Q: The target is a ricin B lectin domain-containing protein from Hamiltosporidium: MYLFFFVLYRAAIYNSKYFIITPAAHPFLHLTSRNTIVRLKNLDSAPNSVKDIDVFELIPSGQKFKITSHNGFDLCRTPELKGRIKGCKNGDENARWSPTITPDGILFRVGKLCLTATKMDTNPSNKGIILEARRCDSRKEQYFDLIPLKDFLPNFNNIFSFE

The starting design is a 91-residue minibinder: MTEFERRVEELMEMARSGKDLEKFFRELAEFIEKWEERLLSLDISGEQKALYREGFSLLRDVVRKGVSPENAMKGRFYLIQLKTVYQRIRR

How does it sit on the target?

A: Every structure and binding effect here comes from prediction, so each is a plausible guess rather than a measurement. The binder uses mainly helices 3 and 4. On helix 4, F77 and I80 cover a hydrophobic patch that includes target L43, I147 and F152. Binder L51, E54, L58, Q81, L82 and V85 gather around a target loop carrying P27 and F28. Salt bridges include binder K65 to target D44 and binder R88 to target D145.

Q: Each step is compared with the parent sequence, the best design so far. If we make E54K, do we lose affinity?

A: Yes, predicted affinity falls, so E54 stays. Both side chains lie against target F28 from helix 3. The swap reverses a charge, but the contacts don't explain the loss.

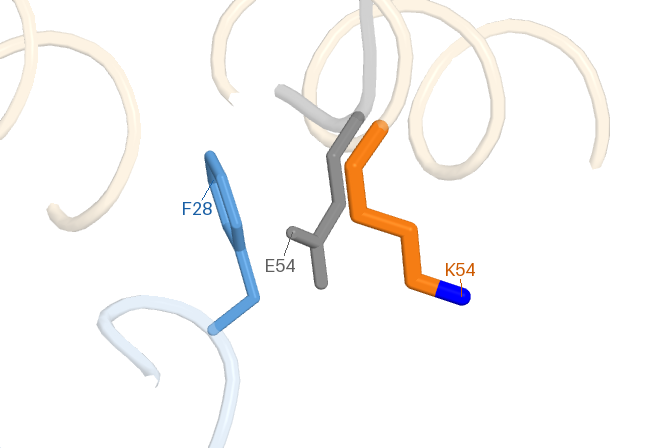
E54K beside target F28, with the old side chain gray, the new one orange and the target's residues blue. Dashes in these pictures mark polar contacts in a single prediction; the discussion ignores those that don't recur across predictions.

Q: Does L51F weaken or strengthen the association?

A: It strengthens it in the prediction, and F51 joins the parent sequence. This helix 3 position rests on target P27 before and after. Aromatic rings often stack well on proline, which may outweigh the loss of binder R88's hydrogen bond to the target P103 backbone.

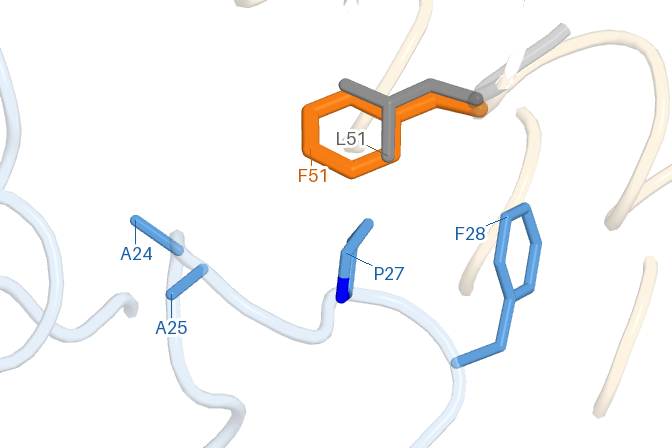
L51F with target A24, A25, P27 and F28.

Q: Does L58A+Q81H improve affinity?

A: No, predicted affinity drops sharply, and neither swap is kept. On helix 3, alanine loses leucine's contact with target F28. On helix 4, histidine touches target T22, F28 and I147 but lacks glutamine's hydrogen bonds to the F28 and L29 backbone. Either change could loosen the hold on that loop.

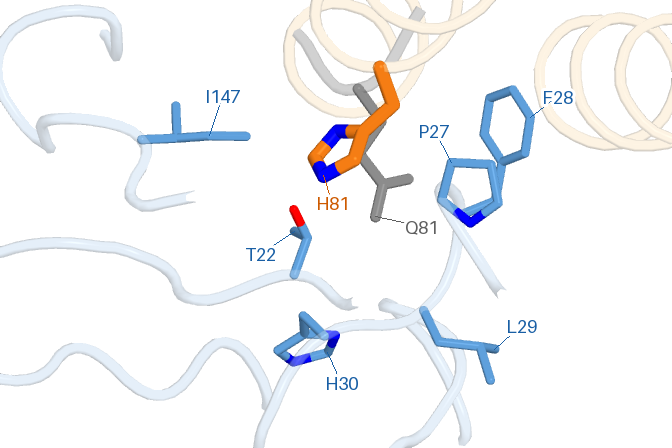
Q81H with target T22, F28, L29 and I147.

Q: Is F51E+R76M a stronger binder than the parent sequence, or a weaker one?

A: Neither; it is predicted to bind about equally, so the parent stands. Glutamate still meets target P27. On helix 4, methionine trades arginine's hydrogen bond to the target F152 backbone for packing against that residue, which binder M12 now also touches. The swaps may be harmless or may offset each other.

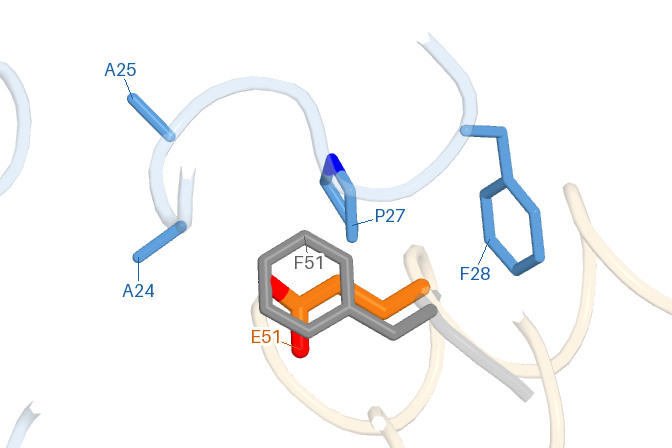
F51E near target P27 and F28.

Q: Would M73Q+I80L be a step backward?

A: No, a predicted step forward, and both helix 4 swaps are carried on. Position 73 leaves target L153 and only grazes P47, while leucine at 80 keeps target I147 and F152 and adds D151. Leucine's shape may fit this patch better, though neither swap is tested alone.

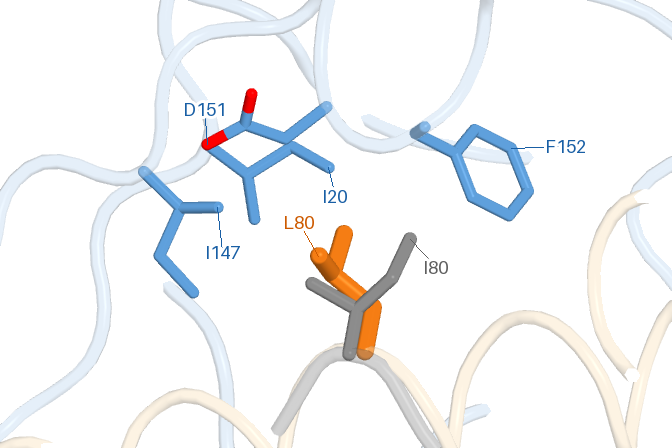
I80L with target I20, I147, D151 and F152.

Q: If we make E70L+R88A, do we lose affinity?

A: Yes, computed affinity falls steeply, and the pair is dropped. Position 70, early in helix 4, touches target A46 either way. Near the helix's other end, alanine removes R88's salt bridge to target D145 and makes no lasting contact, which seems the likelier cause.

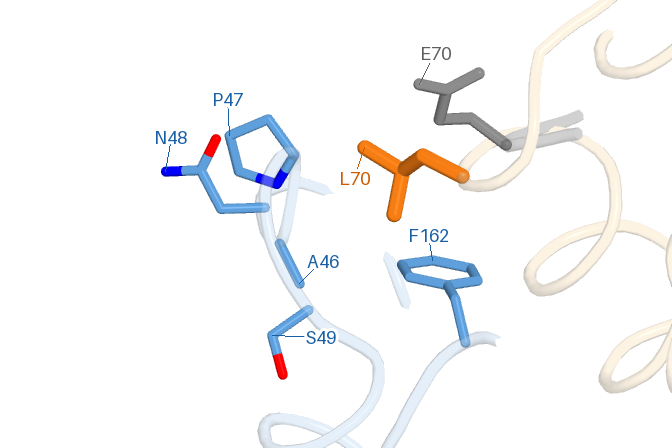
E70L with target A46, P47 and N48.

Q: Does R91M weaken or strengthen the association?

A: It does neither in the model, so R91 remains. This last binder residue sits in a loop against target P103. Methionine keeps that contact and adds target F5, with no evident benefit.

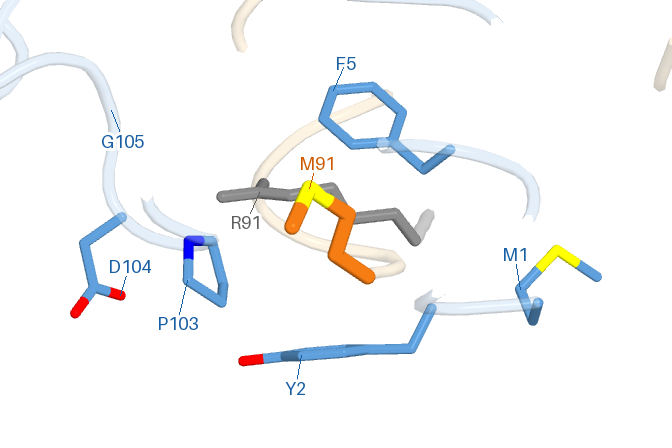
R91M with target F5, P103 and D104.

Q: Can you tell me whether V85I improves affinity?

A: Predicted affinity drops, so V85 stays. From helix 4, valine touches target P27 and F28, whereas isoleucine touches only P27. The extra carbon may fit poorly against this loop.

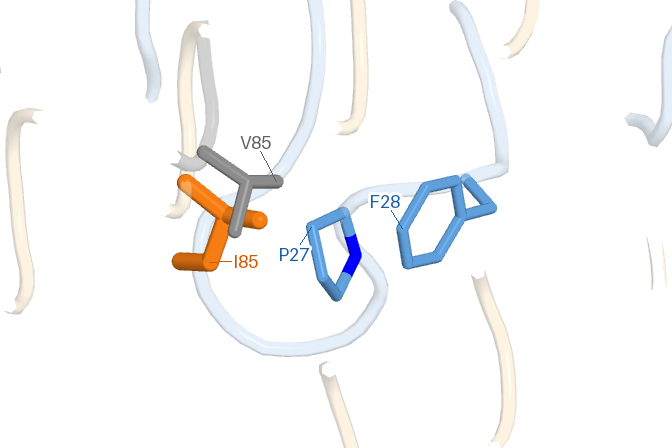
V85I with target P27 and F28.

Q: Which describes F51V+Q81K, a stronger binder or a weaker one?

A: A much weaker one by prediction, and it is set aside. Valine only brushes target P27 and F28, where phenylalanine rested on P27. Lysine still touches target F28 but loses glutamine's backbone hydrogen bonds, possibly leaving its charge without a partner. Both swaps may contribute.

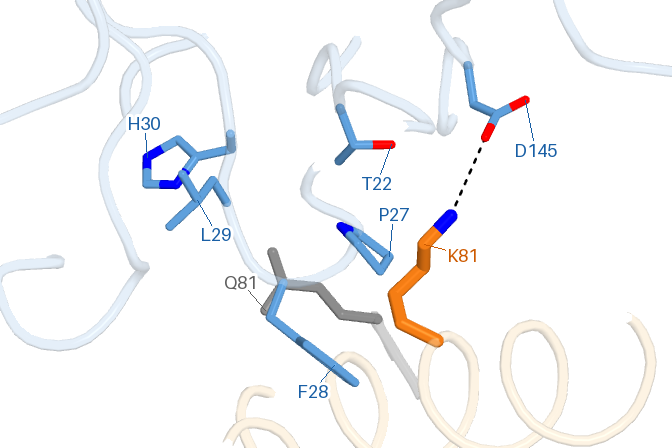
Q81K with target F28, L29 and D145.

Q: Would E70M+Q81L set the binder back?

A: No, the prediction is more like standing still, and the parent is unchanged. Position 70 moves from target A46 to N48. Leucine at 81 stays against target F28 without the hydrogen bonds to the F28 and L29 backbone. Those bonds therefore look replaceable, perhaps by hydrophobic packing, unless M70 is compensating.

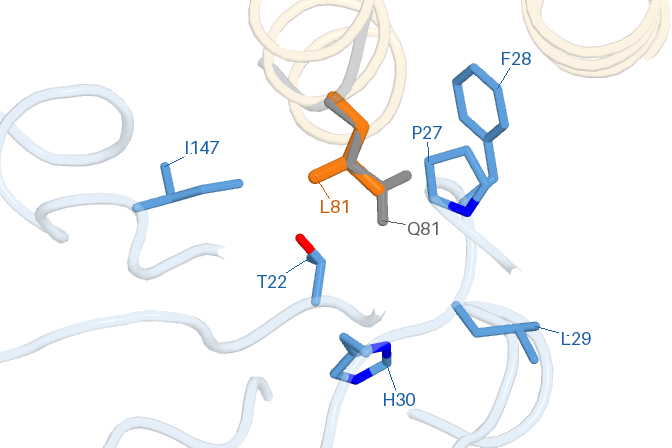
Q81L with target P27, F28 and L29.

Q: If we make F51V alone, do we lose affinity?

A: Yes, modelled affinity falls, and F51 is retained. Valine touches target F28 instead of P27. Leucine, phenylalanine and glutamate all reach that proline, so valine may be too short. The loss is milder than with F51V+Q81K, suggesting that lysine does harm of its own there.

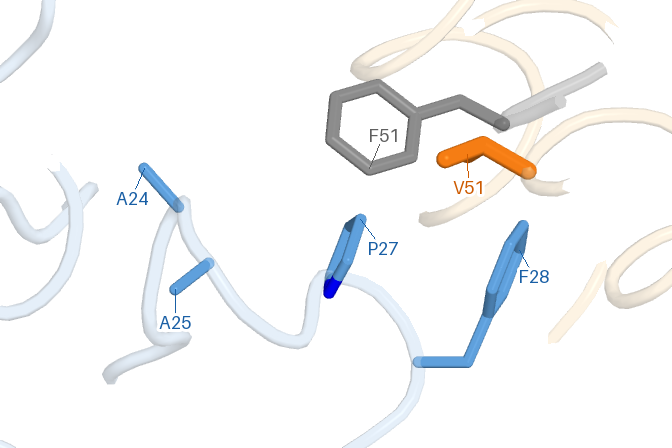
F51V with target A24, A25, P27 and F28.

Q: Does E54Q+F77S weaken or strengthen the association?

A: It is predicted to weaken it greatly, so neither swap survives. Glutamine at 54 preserves the contact with target F28. Binder F77 nestles among target I20, H30, L43, I53 and F152, while serine keeps only F152, adding a hydrogen bond to its backbone. Binder R76 picks up target P154, but the vacated patch probably matters more.

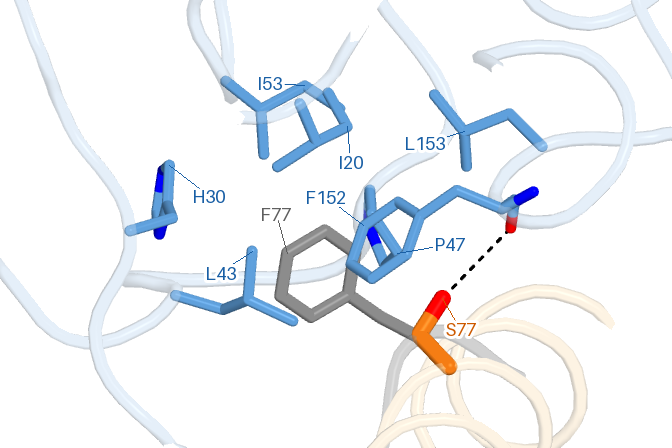
F77S with target I20, H30, L43, I53 and F152.

Q: Does F77H improve affinity?

A: No, computed affinity drops a long way, and F77 stays. Histidine holds target L43 and F152 but loses I20, H30 and I53. This single swap isolates position 77, where a smaller, more polar ring seems a poor match for the largely nonpolar surroundings.

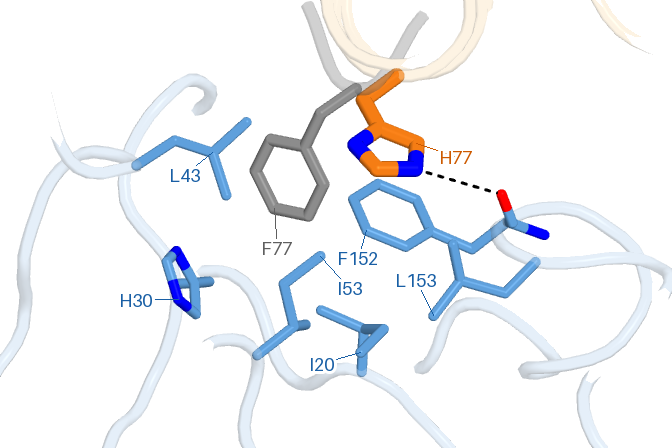
F77H with target I20, H30, L43, I53 and F152.

Q: Is F51M+R76A stronger or weaker than the parent sequence?

A: Neither; expected binding is about the same, and the parent stands. Methionine reaches target P27, as phenylalanine does. Alanine loses arginine's hydrogen bond to the target F152 backbone and hardly meets that residue. New contacts from binder E70, Q73 and K74 to target P47, V50 and S45, respectively, may compensate.

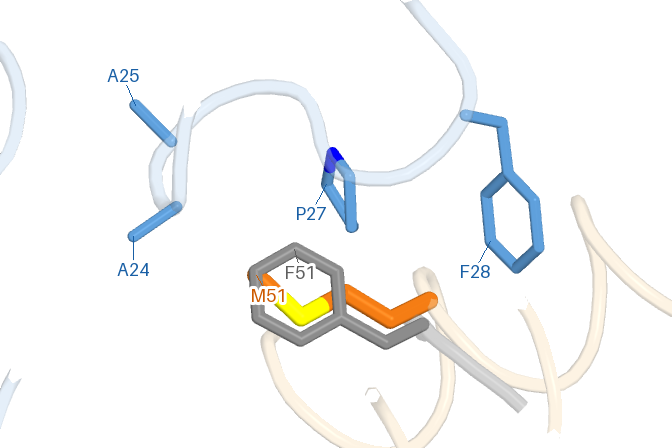
F51M near target P27 and F28.

Q: Would Q73S+R88S be a step backward?

A: Yes, predicted binding worsens severely, and the pair is discarded. Serine at 73 exchanges a glancing contact with target P47 for a hydrogen bond to N48. Serine at 88 loses the salt bridge to target D145, and the binder shifts. Both steps that remove R88 fare badly, which implicates that bridge without isolating it.

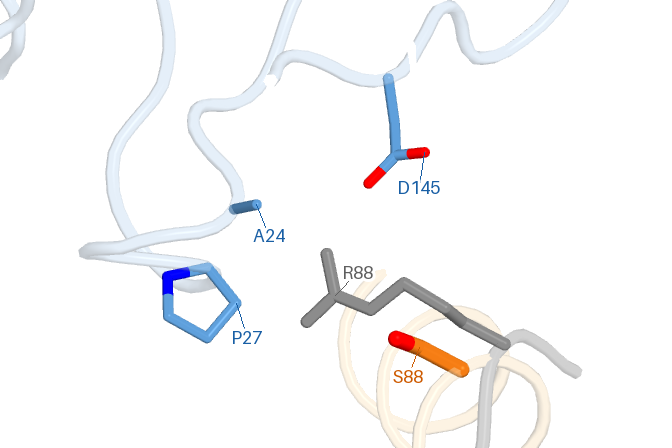
R88S with target A24, P27 and D145.

Q: If we make Q73F+Q81R, do we lose affinity?

A: No, we gain predicted affinity, and both swaps enter the parent sequence. Position 73 goes from skimming target P47 to nonpolar packing with L43, F152 and L153. Arginine at 81 replaces glutamine's hydrogen bonds with ones to target T22 and the P27 backbone, still lies against F28, and forms a salt bridge with D145. As the binder resettles, its K65 and K74 pair with target D44, and its F77 reaches target I147. Either swap, or the new seating, could supply the gain.

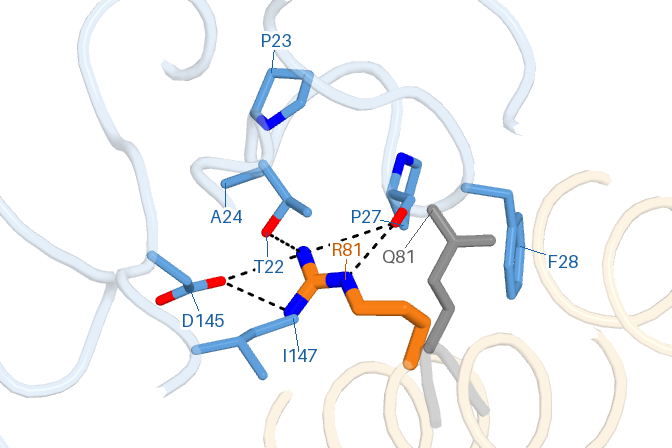
Q81R with target T22, P27, F28 and D145.

Q: Does K65N+R81K weaken or strengthen the association?

A: It weakens it greatly in the model, so K65 and R81 remain. On helix 3, asparagine loses the salt bridge to target D44. Lysine at 81 keeps the links to target T22 and D145 and touches I147, but lets go of P27 and F28. The binder moves, its F51 leaving target A25 and its F73 leaving target L153. Arginine's broad tip may join more partners at once, though the lost bridge could matter too.

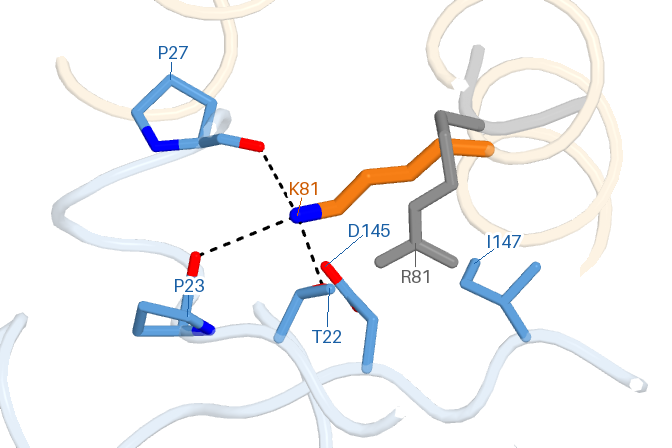
R81K with target T22, P27, D145 and I147, the old binder laid onto the new pose.

Q: Does F73Y+F77M improve affinity?

A: No, predicted affinity drops heavily, and both phenylalanines stay. Tyrosine keeps target L43 and L153 but trades F152 for P154. Methionine keeps target L43 and F152 but loses T22, F28 and I147. The binder shifts, and both salt bridges to target D44 break. Losing the ring at 77 is a plausible cause, but tyrosine may share the blame.

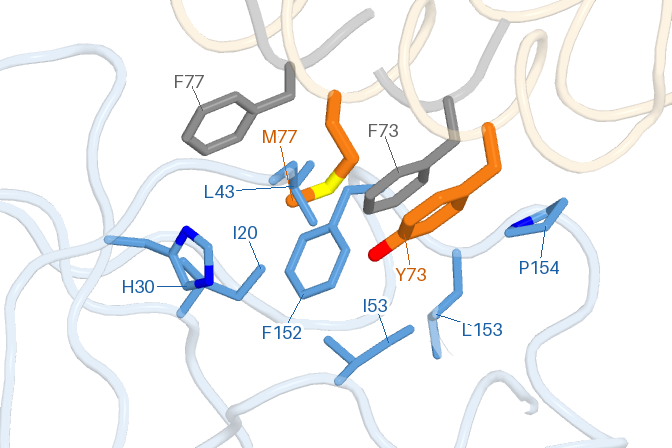
F73Y+F77M with target L43, F152, L153 and P154.

Q: Which design comes out best overall?

A: The one carrying L51F+M73F+I80L+Q81R, which is predicted to bind far better than the starting design: MTEFERRVEELMEMARSGKDLEKFFRELAEFIEKWEERLLSLDISGEQKAFYREGFSLLRDVVRKGVSPENAFKGRFYLLRLKTVYQRIRR

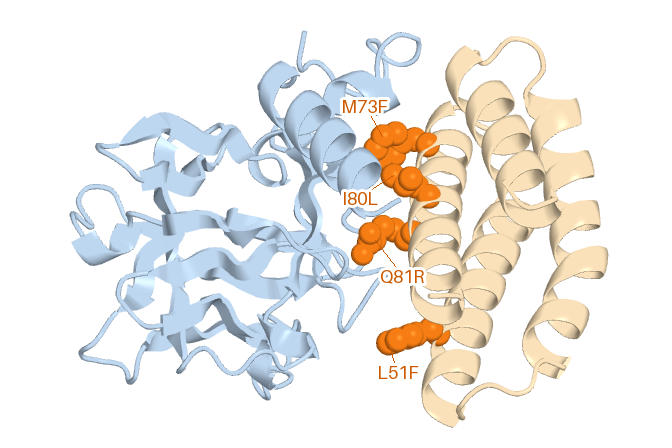
The whole final complex, with the target pale blue, the binder pale orange and side chains that differ from the start as orange spheres.

Q: What does this target want from a binder?

A: The predictions favor large nonpolar side chains on helix 4 against target L43, I147, F152 and L153. Phenylalanine at 77 has the clearest support, while F73 and L80 each arrive in a paired swap. Against target P27 and F28, they favor phenylalanine over leucine or valine at 51, valine over isoleucine at 85, and glutamate over lysine at 54, with L58 probably worth keeping.

They also favor positive charges facing the target's aspartates, with binder R81 and R88 at D145 and binder K65 and K74 at D44, though no single swap isolates these bridges. Binder positions 70, 76 and 91 look more forgiving, and 51 accepts glutamate or methionine alongside a swap at 76.

The changes to avoid are smaller or polar residues at 77, valine at 51 and, on the evidence of paired swaps, short side chains at 88 and lysine or histidine at 81.